Scientist: The target is the TIR-like domain-containing Thoeris protein ThsB from Actinomycetes.

Target sequence: MTYYSEEFFRRRAGSLTASAAASQLRTASKSATGSFDVFLSHSIRDARVILGVRDWLVAQNLRVYVDWIDDPELDRNAVSEATADRLRKRMQCSRRLIYATSRAARQSRWMPWELGYFDGLHDGERVAVMPLESPDSSAFVGEEYLGLYKLIEQVEADGRLRPYAVLPKGTRAEPLRSFIEGANEFVGLMTR

Starting minibinder: GEEELMEKYEEKLRKAETPLDVFLIYRDFVKEAHQLFSDETARRLAQLMQDKAMVVYDAGKAAQ

This is the structural model for those sequences.
């Protein structure tokens, strides 16, 4: 069991309605200076899952951008130039991008433009993909884009599963905190 | 200038055969665009790249 699951994050969002939880998170994020540690990009349709991921990151003292939470006036259903301009500006002010995705989202015809934009803007070492397992699929088959970037996985450290960003070839990894901070605290993963 | 760079990327897009080809062209374009393109031109070219990505995706699926 290497990847996190949608259910893990859905449970973290708890029984709160998406509206109520989003309001509480917006209140917490309004104290931010307008810059972010993480731009949370995603292709996940279940808002509770994304709320869970955001809450999990915020609990680690990170400032996290989610478009429908932090810019609720944006119309995500009708892509406009104003929407795209706002998203670009938010990525410019973010230290890292995390792309949460599942197998269902992998079959989209749409280019993952936020991934490519952030990589071109800030370099790919600041990008990580967070594959989420879902009830509809037990196996993750990555798209070629996923092979370009670090993967967020659970790695055993000190008798506990901890989040790591694993390099594309899978032989070295750094704790998630190290990825966010740019500390480059890589360790070797056991190869056999 | 800007027109020469536009021609460069349009030629790269003509040669692109897979969605990954287009993605890498887009990433490289974004890296240059911060220094060299007006916002309007950058938006136009990004749209062309998205359109091309959909075309090559559909073509690859039809070949299966």
């Amino acid at each position: 069991m290497t990847y996190y699951s949608e259910e893990f994050f859905r449970r973290r969002a708890g029984s709160l309605t998406a509206s109520a939880a989003a309001s509480q998170l917006r209140t917490a994020s309004k104290s931010a200076t307008g810059s972010f540690d993480v731009f949370l990009s995603h292709s996940i349709r279940d808002a509770r899952v994304i709320l869970g991921v955001r809450d999990w990151l915020v609990a680690q003292n990170l400032r996290v951008y989610v478009d429908w939470i932090d810019d609720p006036e944006l119309d995500r259903n009708a892509v406009s130039e104003a929407t795209a301009d706002r998203l670009r500006k938010r990525m410019q002010c973010s230290r890292r991008l995390i792309y949460a995705t599942s197998r269902a989202a992998r079959q989209s015809r749409w280019m993952p433009w936020e991934l490519g934009y952030f990589d071109g803007l800030h370099d790919g070492e600041r990008v990580a993909v967070m594959p989420l397992e879902s009830p509809d699929s037990s196996a993750f088959v990555g798209e070629e884009y996923l092979g370009l970037y670090k993967l967020i996985e659970q790695v055993e450290a000190d008798g506990r599963l901890r989040p790591y960003a694993v390099l594309p070839k899978g032989t070295r990894a750094e704790p998630l905190r190290s990825f966010i901070e740019g500390a480059n605290e890589f360790v070797g993963l056991m190869t056999r | 200038g800007e027109e020469e760079l536009m021609e460069k990327y349009e030629e790269k897009l003509r040669k692109a055969e897979t969605p990954l080809d287009v993605f890498l062209i887009y990433r490289d374009f974004v890296k240059e665009a911060h220094q060299l393109f007006s916002d309007e031109t950058a938006r136009r070219l990004a749209q062309l790249m998205q359109d091309k990505a959909m075309v090559v995706y559909d073509a690859g699926k039809a070949a299966q």

Colleague: All structures and effects here are model-based predictions, untested by experiment.

Scientist: Should I expect R27->L with M54->A to boost binding?

Colleague: No, expect a steep decline. In the binder, R27 on helix 2 forms a salt bridge with target D119, and M54 on helix 3 rests against target R109 and W110. Leucine lacks the charge and alanine the reach, so either could explain why no reliable pose emerges.

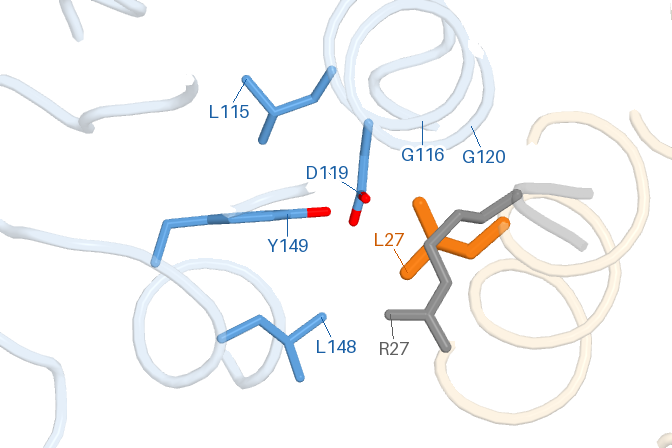
R27->L overlaid on the parent pose near target D119, with the old side chain gray, the new one orange and target residues blue. Only one of the repeated predictions is pictured each time, with dashes for its possible hydrogen bonds; only those that persist from model to model count as bonds in the text.

Scientist: True or false: K31->L with R43->Y strengthens binding.

Colleague: False; predicted binding gets much weaker, with no dependable pose. Binder K31 on helix 2 pairs with target D123, and R43 on helix 3 with target E81. Neither replacement can form a salt bridge.

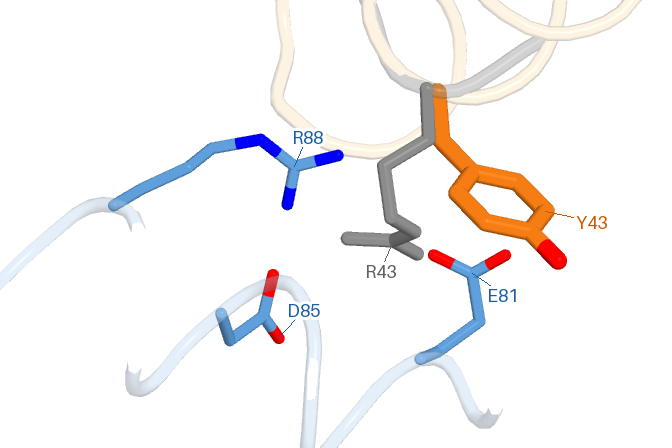
R43->Y overlaid on the parent pose near target E81, D85 and R88.

Scientist: Give a verdict on F23->Y with R27->Q: tighter, looser, or same binding?

Colleague: Much looser in the model, which cannot place the binder confidently. F23, on helix 2, nestles among target M111, P112, L115, G116, Y145, L148 and Y149. A hydroxyl may suit that largely nonpolar patch poorly, while glutamine gives up the charge facing D119.

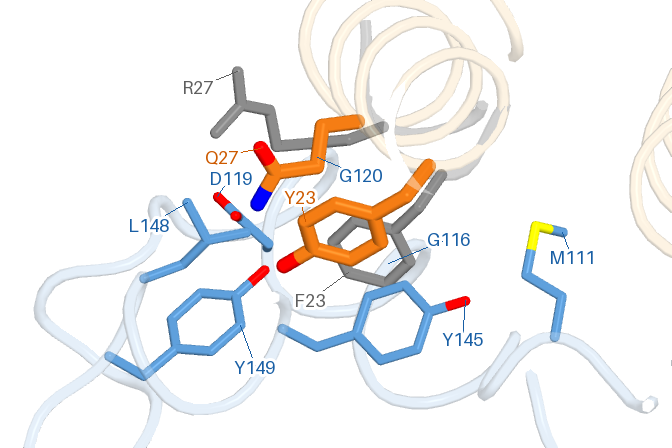
F23->Y and R27->Q overlaid on the parent pose near target M111, D119 and Y145.

Scientist: Is binding lost with R27->N and K31->Y?

Colleague: Yes, predicted binding declines sharply, and the pose is uncertain. Both substitutions remove positive charge, plausibly leaving target D119 and D123 without partners.

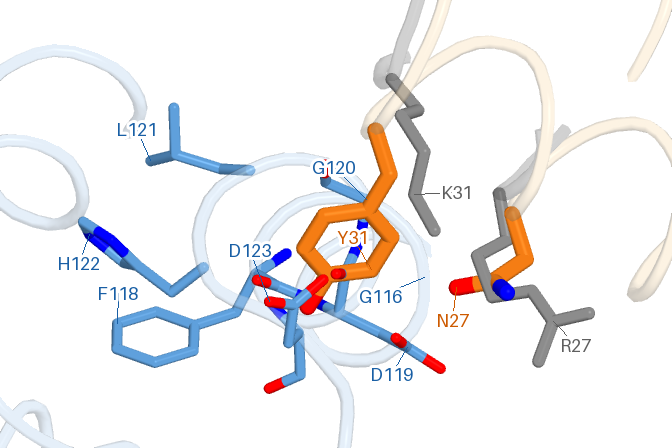
R27->N and K31->Y overlaid on the parent pose near target D119, G120 and D123.

Scientist: Rate F23->W with V30->N as positive, negative, or null for affinity.

Colleague: Strongly negative, most likely, with no trustworthy pose. Tryptophan may be too bulky for the F23 site. Asparagine puts a polar group on helix 2 where valine packs against target Y117 and G120.

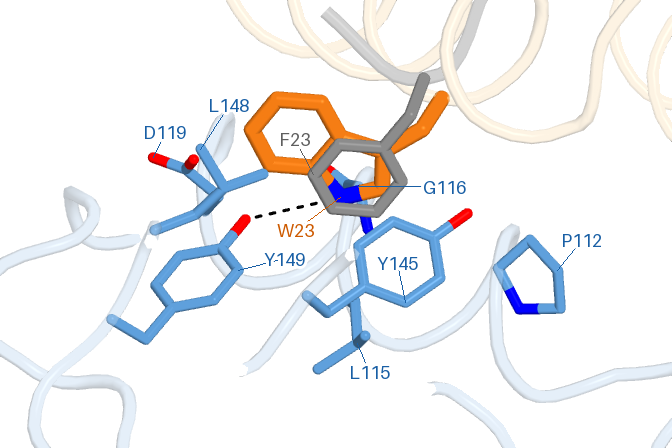
F23->W near target L115, Y145 and L148.

Scientist: Up, down, or flat: binding after K8->E and E17->K?

Colleague: Up, by prediction, so this variant becomes the parent sequence. Neither position 8 in helix 1 nor position 17 in a loop touches the target steadily, before or after. Binder Y57 gains target G142, while F23 loses P112 and H34 loses Y117. These shifts don't clearly explain the improvement.

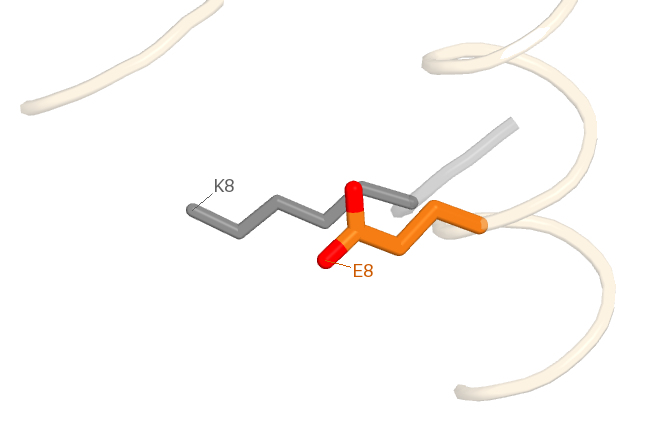
K8->E, with no target residue close enough to draw.

Scientist: Should I expect L24->Q with Y26->R to boost binding?

Colleague: No, expect a large decline and an unresolved pose. On helix 2, L24 only grazes target L148, but Y26 lies against target M111, W113, G116 and Y117. Trading that ring for a flexible, charged chain is the likelier cause, though the two aren't tested separately.

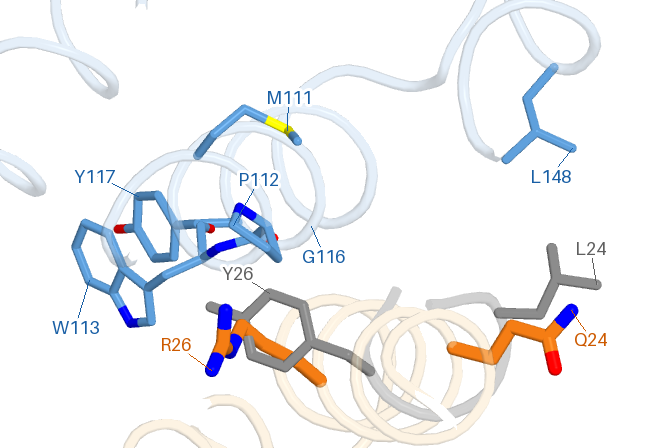
Y26->R and L24->Q near target W113, Y117 and L148.

Scientist: True or false: T18->S with Y57->W strengthens binding.

Colleague: False; modelled binding gets weaker. Loop position 18 makes no lasting target contact either way. On helix 3, tryptophan keeps tyrosine's contact with target R109 but loses G142, and binder D58 stops packing against R109. The larger ring may fit less well.

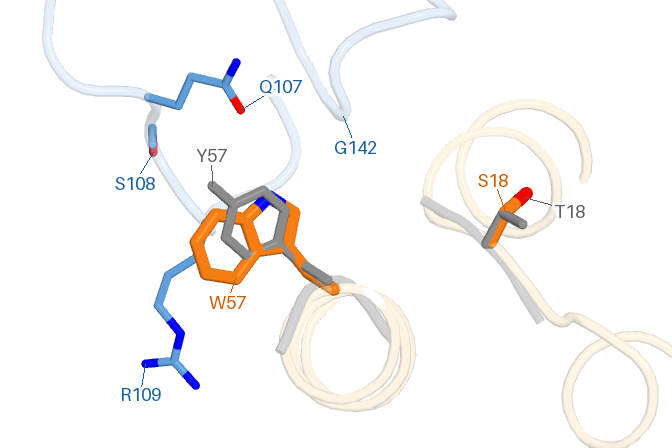
Y57->W and T18->S, with target S108, R109 and G142.

Scientist: Your verdict on L20->W with F23->I: tighter, looser, or the same?

Colleague: Far looser, as computed. On helix 2, position 20 trades target Y145 for E144 and keeps L148. Isoleucine reaches only target P112 and L115, apparently underfilling the phenylalanine site. Despite new contacts with target W113 and V79, the binder loses R27's salt bridge to D119 and Q50's hydrogen bond to the M111 backbone.

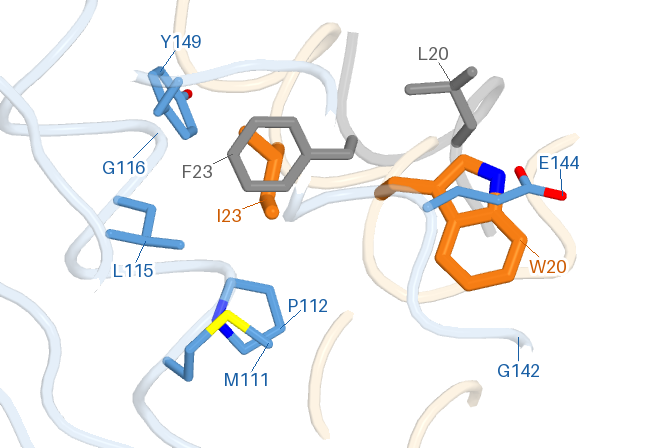
F23->I and L20->W near target P112, L115 and E144.

Scientist: Is binding lost with K31->L and M49->F?

Colleague: Yes, predicted binding falls heavily, without a credible pose. In this parent sequence, K31 rests on target G120, and M49 on helix 3 just brushes target M111. Lost charge or added bulk could contribute, but such light contacts leave the cause unclear.

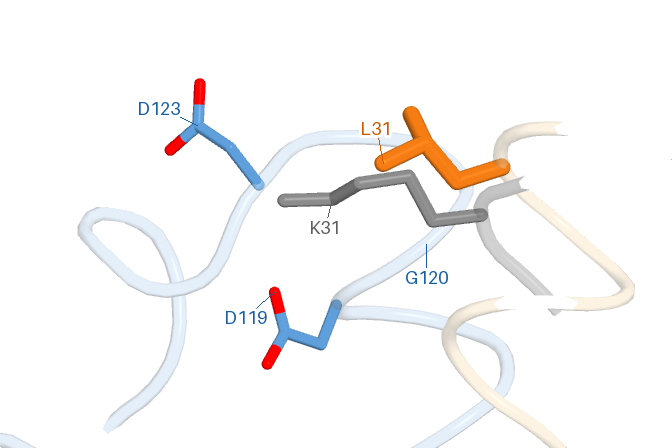
K31->L near target D119, G120 and D123.

Scientist: How do you rate K31->E with R43->Q for affinity?

Colleague: Very negative, most likely, and the binder's placement is uncertain. Glutamate may be repelled by nearby target D119 and D123, while glutamine cannot keep the salt bridge to target E81.

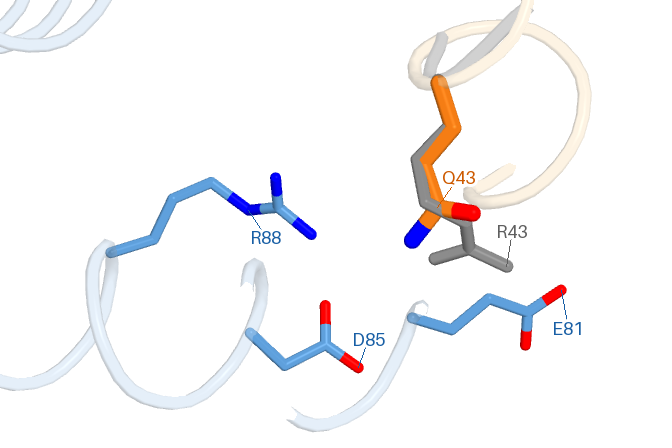
R43->Q overlaid on the parent pose near target E81, D85 and R88.

Scientist: Up, down, or flat after Y26->R and K31->R?

Colleague: Far down in the prediction, with no settled pose. Position 31 stays positive, so suspicion falls on losing Y26's ring against target W113 and Y117. Both variants carrying Y26->R fare poorly, although each has another substitution.

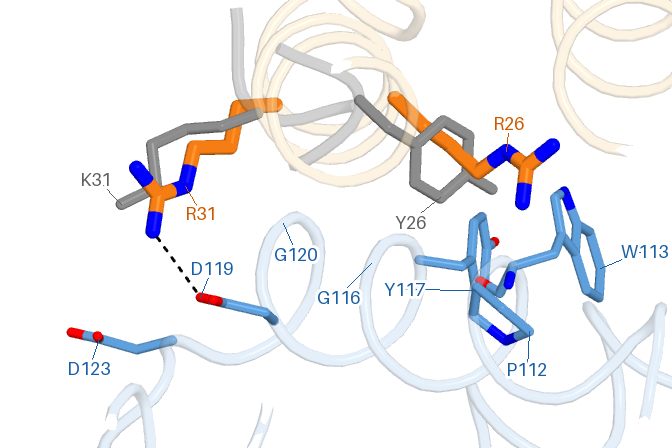
Y26->R and K31->R near target W113, Y117 and D123.

Scientist: Should I expect a boost from R43->E with Y57->S?

Colleague: No, expect a major decline. Glutamate still touches target E81, but a like charge replaces the salt bridge. Serine makes no steady contact where tyrosine covers target R109 and G142, presumably because it is too short.

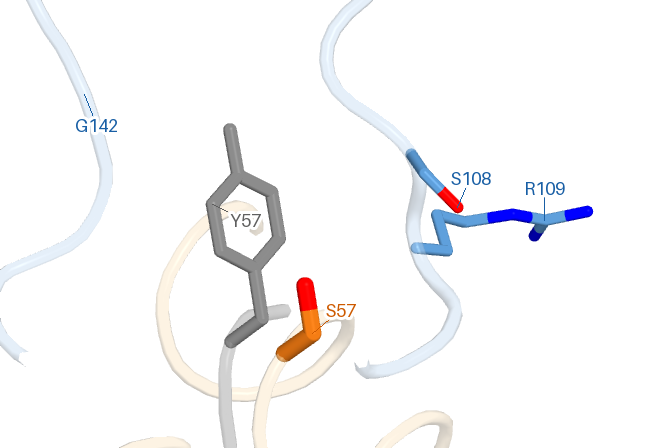
Y57->S near target S108, R109 and G142.

Scientist: True or false: R27->L with R43->Q strengthens binding.

Colleague: False; computed binding is far weaker and the pose unreliable. Neutral side chains replace the arginines paired with target D119 and E81, probably loosening helices 2 and 3 together.

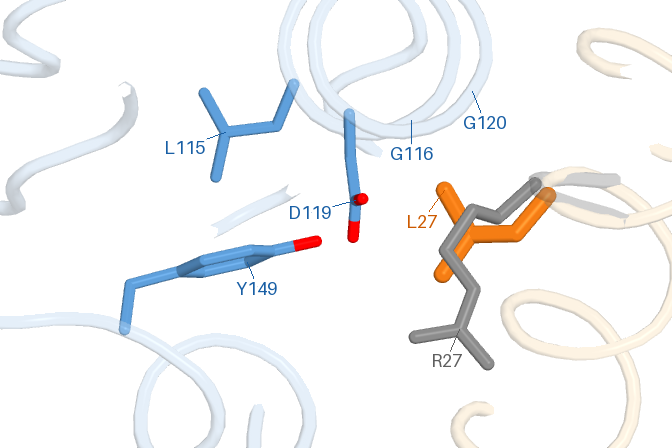
R27->L overlaid on the parent pose near target G116, D119 and G120.

Scientist: Tighter, looser, or the same with Y9->F and A59->E?

Colleague: Tighter, the model predicts, and this becomes the parent sequence. Neither position 9 in helix 1 nor 59 in helix 3 contacts the target consistently, before or after. Binder R27 gains target G116 and H34 gains L121, while Y26 and Q50 lose packing against M111, and D39 approaches the like-charged target D85. Any benefit seems indirect, and neither substitution can take sole credit.

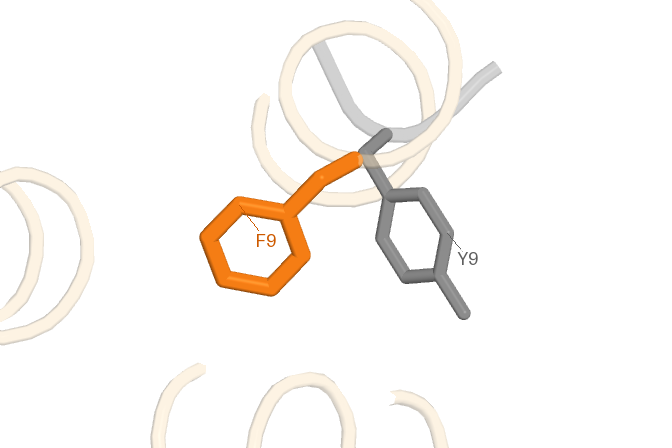
Y9->F, with no target residue near enough to show.

Scientist: Is binding lost with V30->A and R43->G?

Colleague: Yes, a large loss is predicted, with no convincing pose. In this parent sequence, R43 forms salt bridges with target E81 and D85 and touches A84, though it lies near the positive R88. Glycine removes that side chain and may destabilize the helix, while alanine offers less surface to target Y117 and G120.

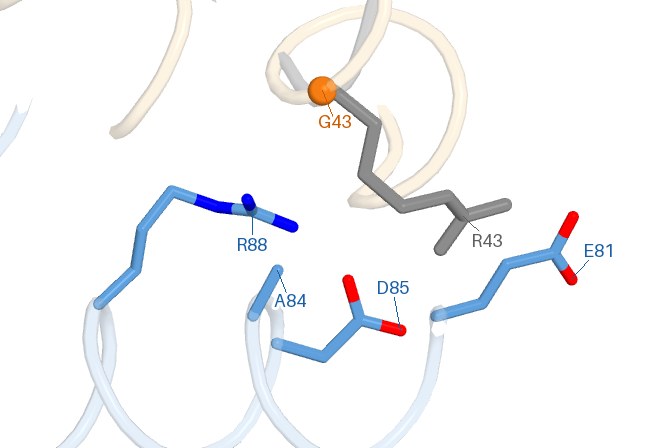
R43->G overlaid on the parent pose near target E81, A84, D85 and R88.

Scientist: Positive, negative, or null for affinity: L20->A with V30->I?

Colleague: Strongly negative, most likely. Alanine loses leucine's contacts with target E144 and Y145. Isoleucine, though larger than valine, only skims target Y117 and loses G120, suggesting that shape matters as well as hydrophobicity.

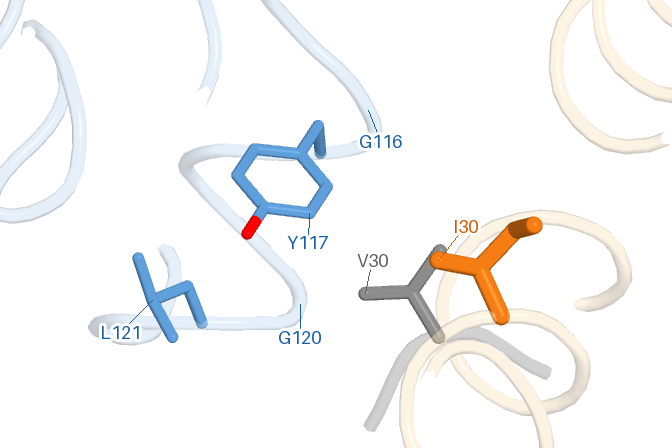
V30->I near target G116, Y117, G120 and L121.

Scientist: Which design comes out best overall?

Colleague: The one carrying K8->E, Y9->F, E17->K and A59->E. It has a confident modelled interface and is predicted to bind far better than the start.

Final sequence: GEEELMEEFEEKLRKAKTPLDVFLIYRDFVKEAHQLFSDETARRLAQLMQDKAMVVYDEGKAAQ

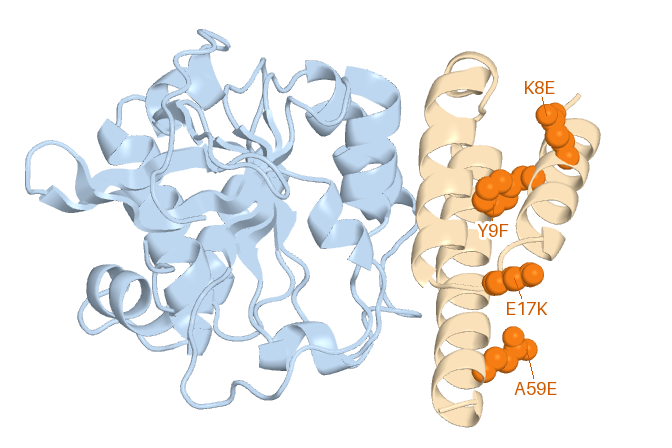
The final complex, with the target pale blue, the binder pale orange and side chains that differ from the start as orange spheres.

Scientist: What does this target want from a binder?

Colleague: The predictions favor a nonpolar center with positive charges alongside. On binder helix 2, that means phenylalanine at 23 against target M111, L115, Y145, L148 and Y149, and an aromatic ring at 26 against W113 and Y117. Leucine at 20 and compact valine at 30 extend the packing. Arginines at 27 and 43 meet target D119 and E81/D85, and lysine at 31 lies over G120. On helix 3, Q50 hydrogen-bonds to the target's M111 backbone, M54 covers W110, and Y57 meets R109 and V141.

The predictions argue against removing those positive charges, resizing the packing residues or making them more polar. Substitutions come in pairs, so each individual preference is an inference. The predicted gains come from positions without steady target contact, with the interface side chains retained.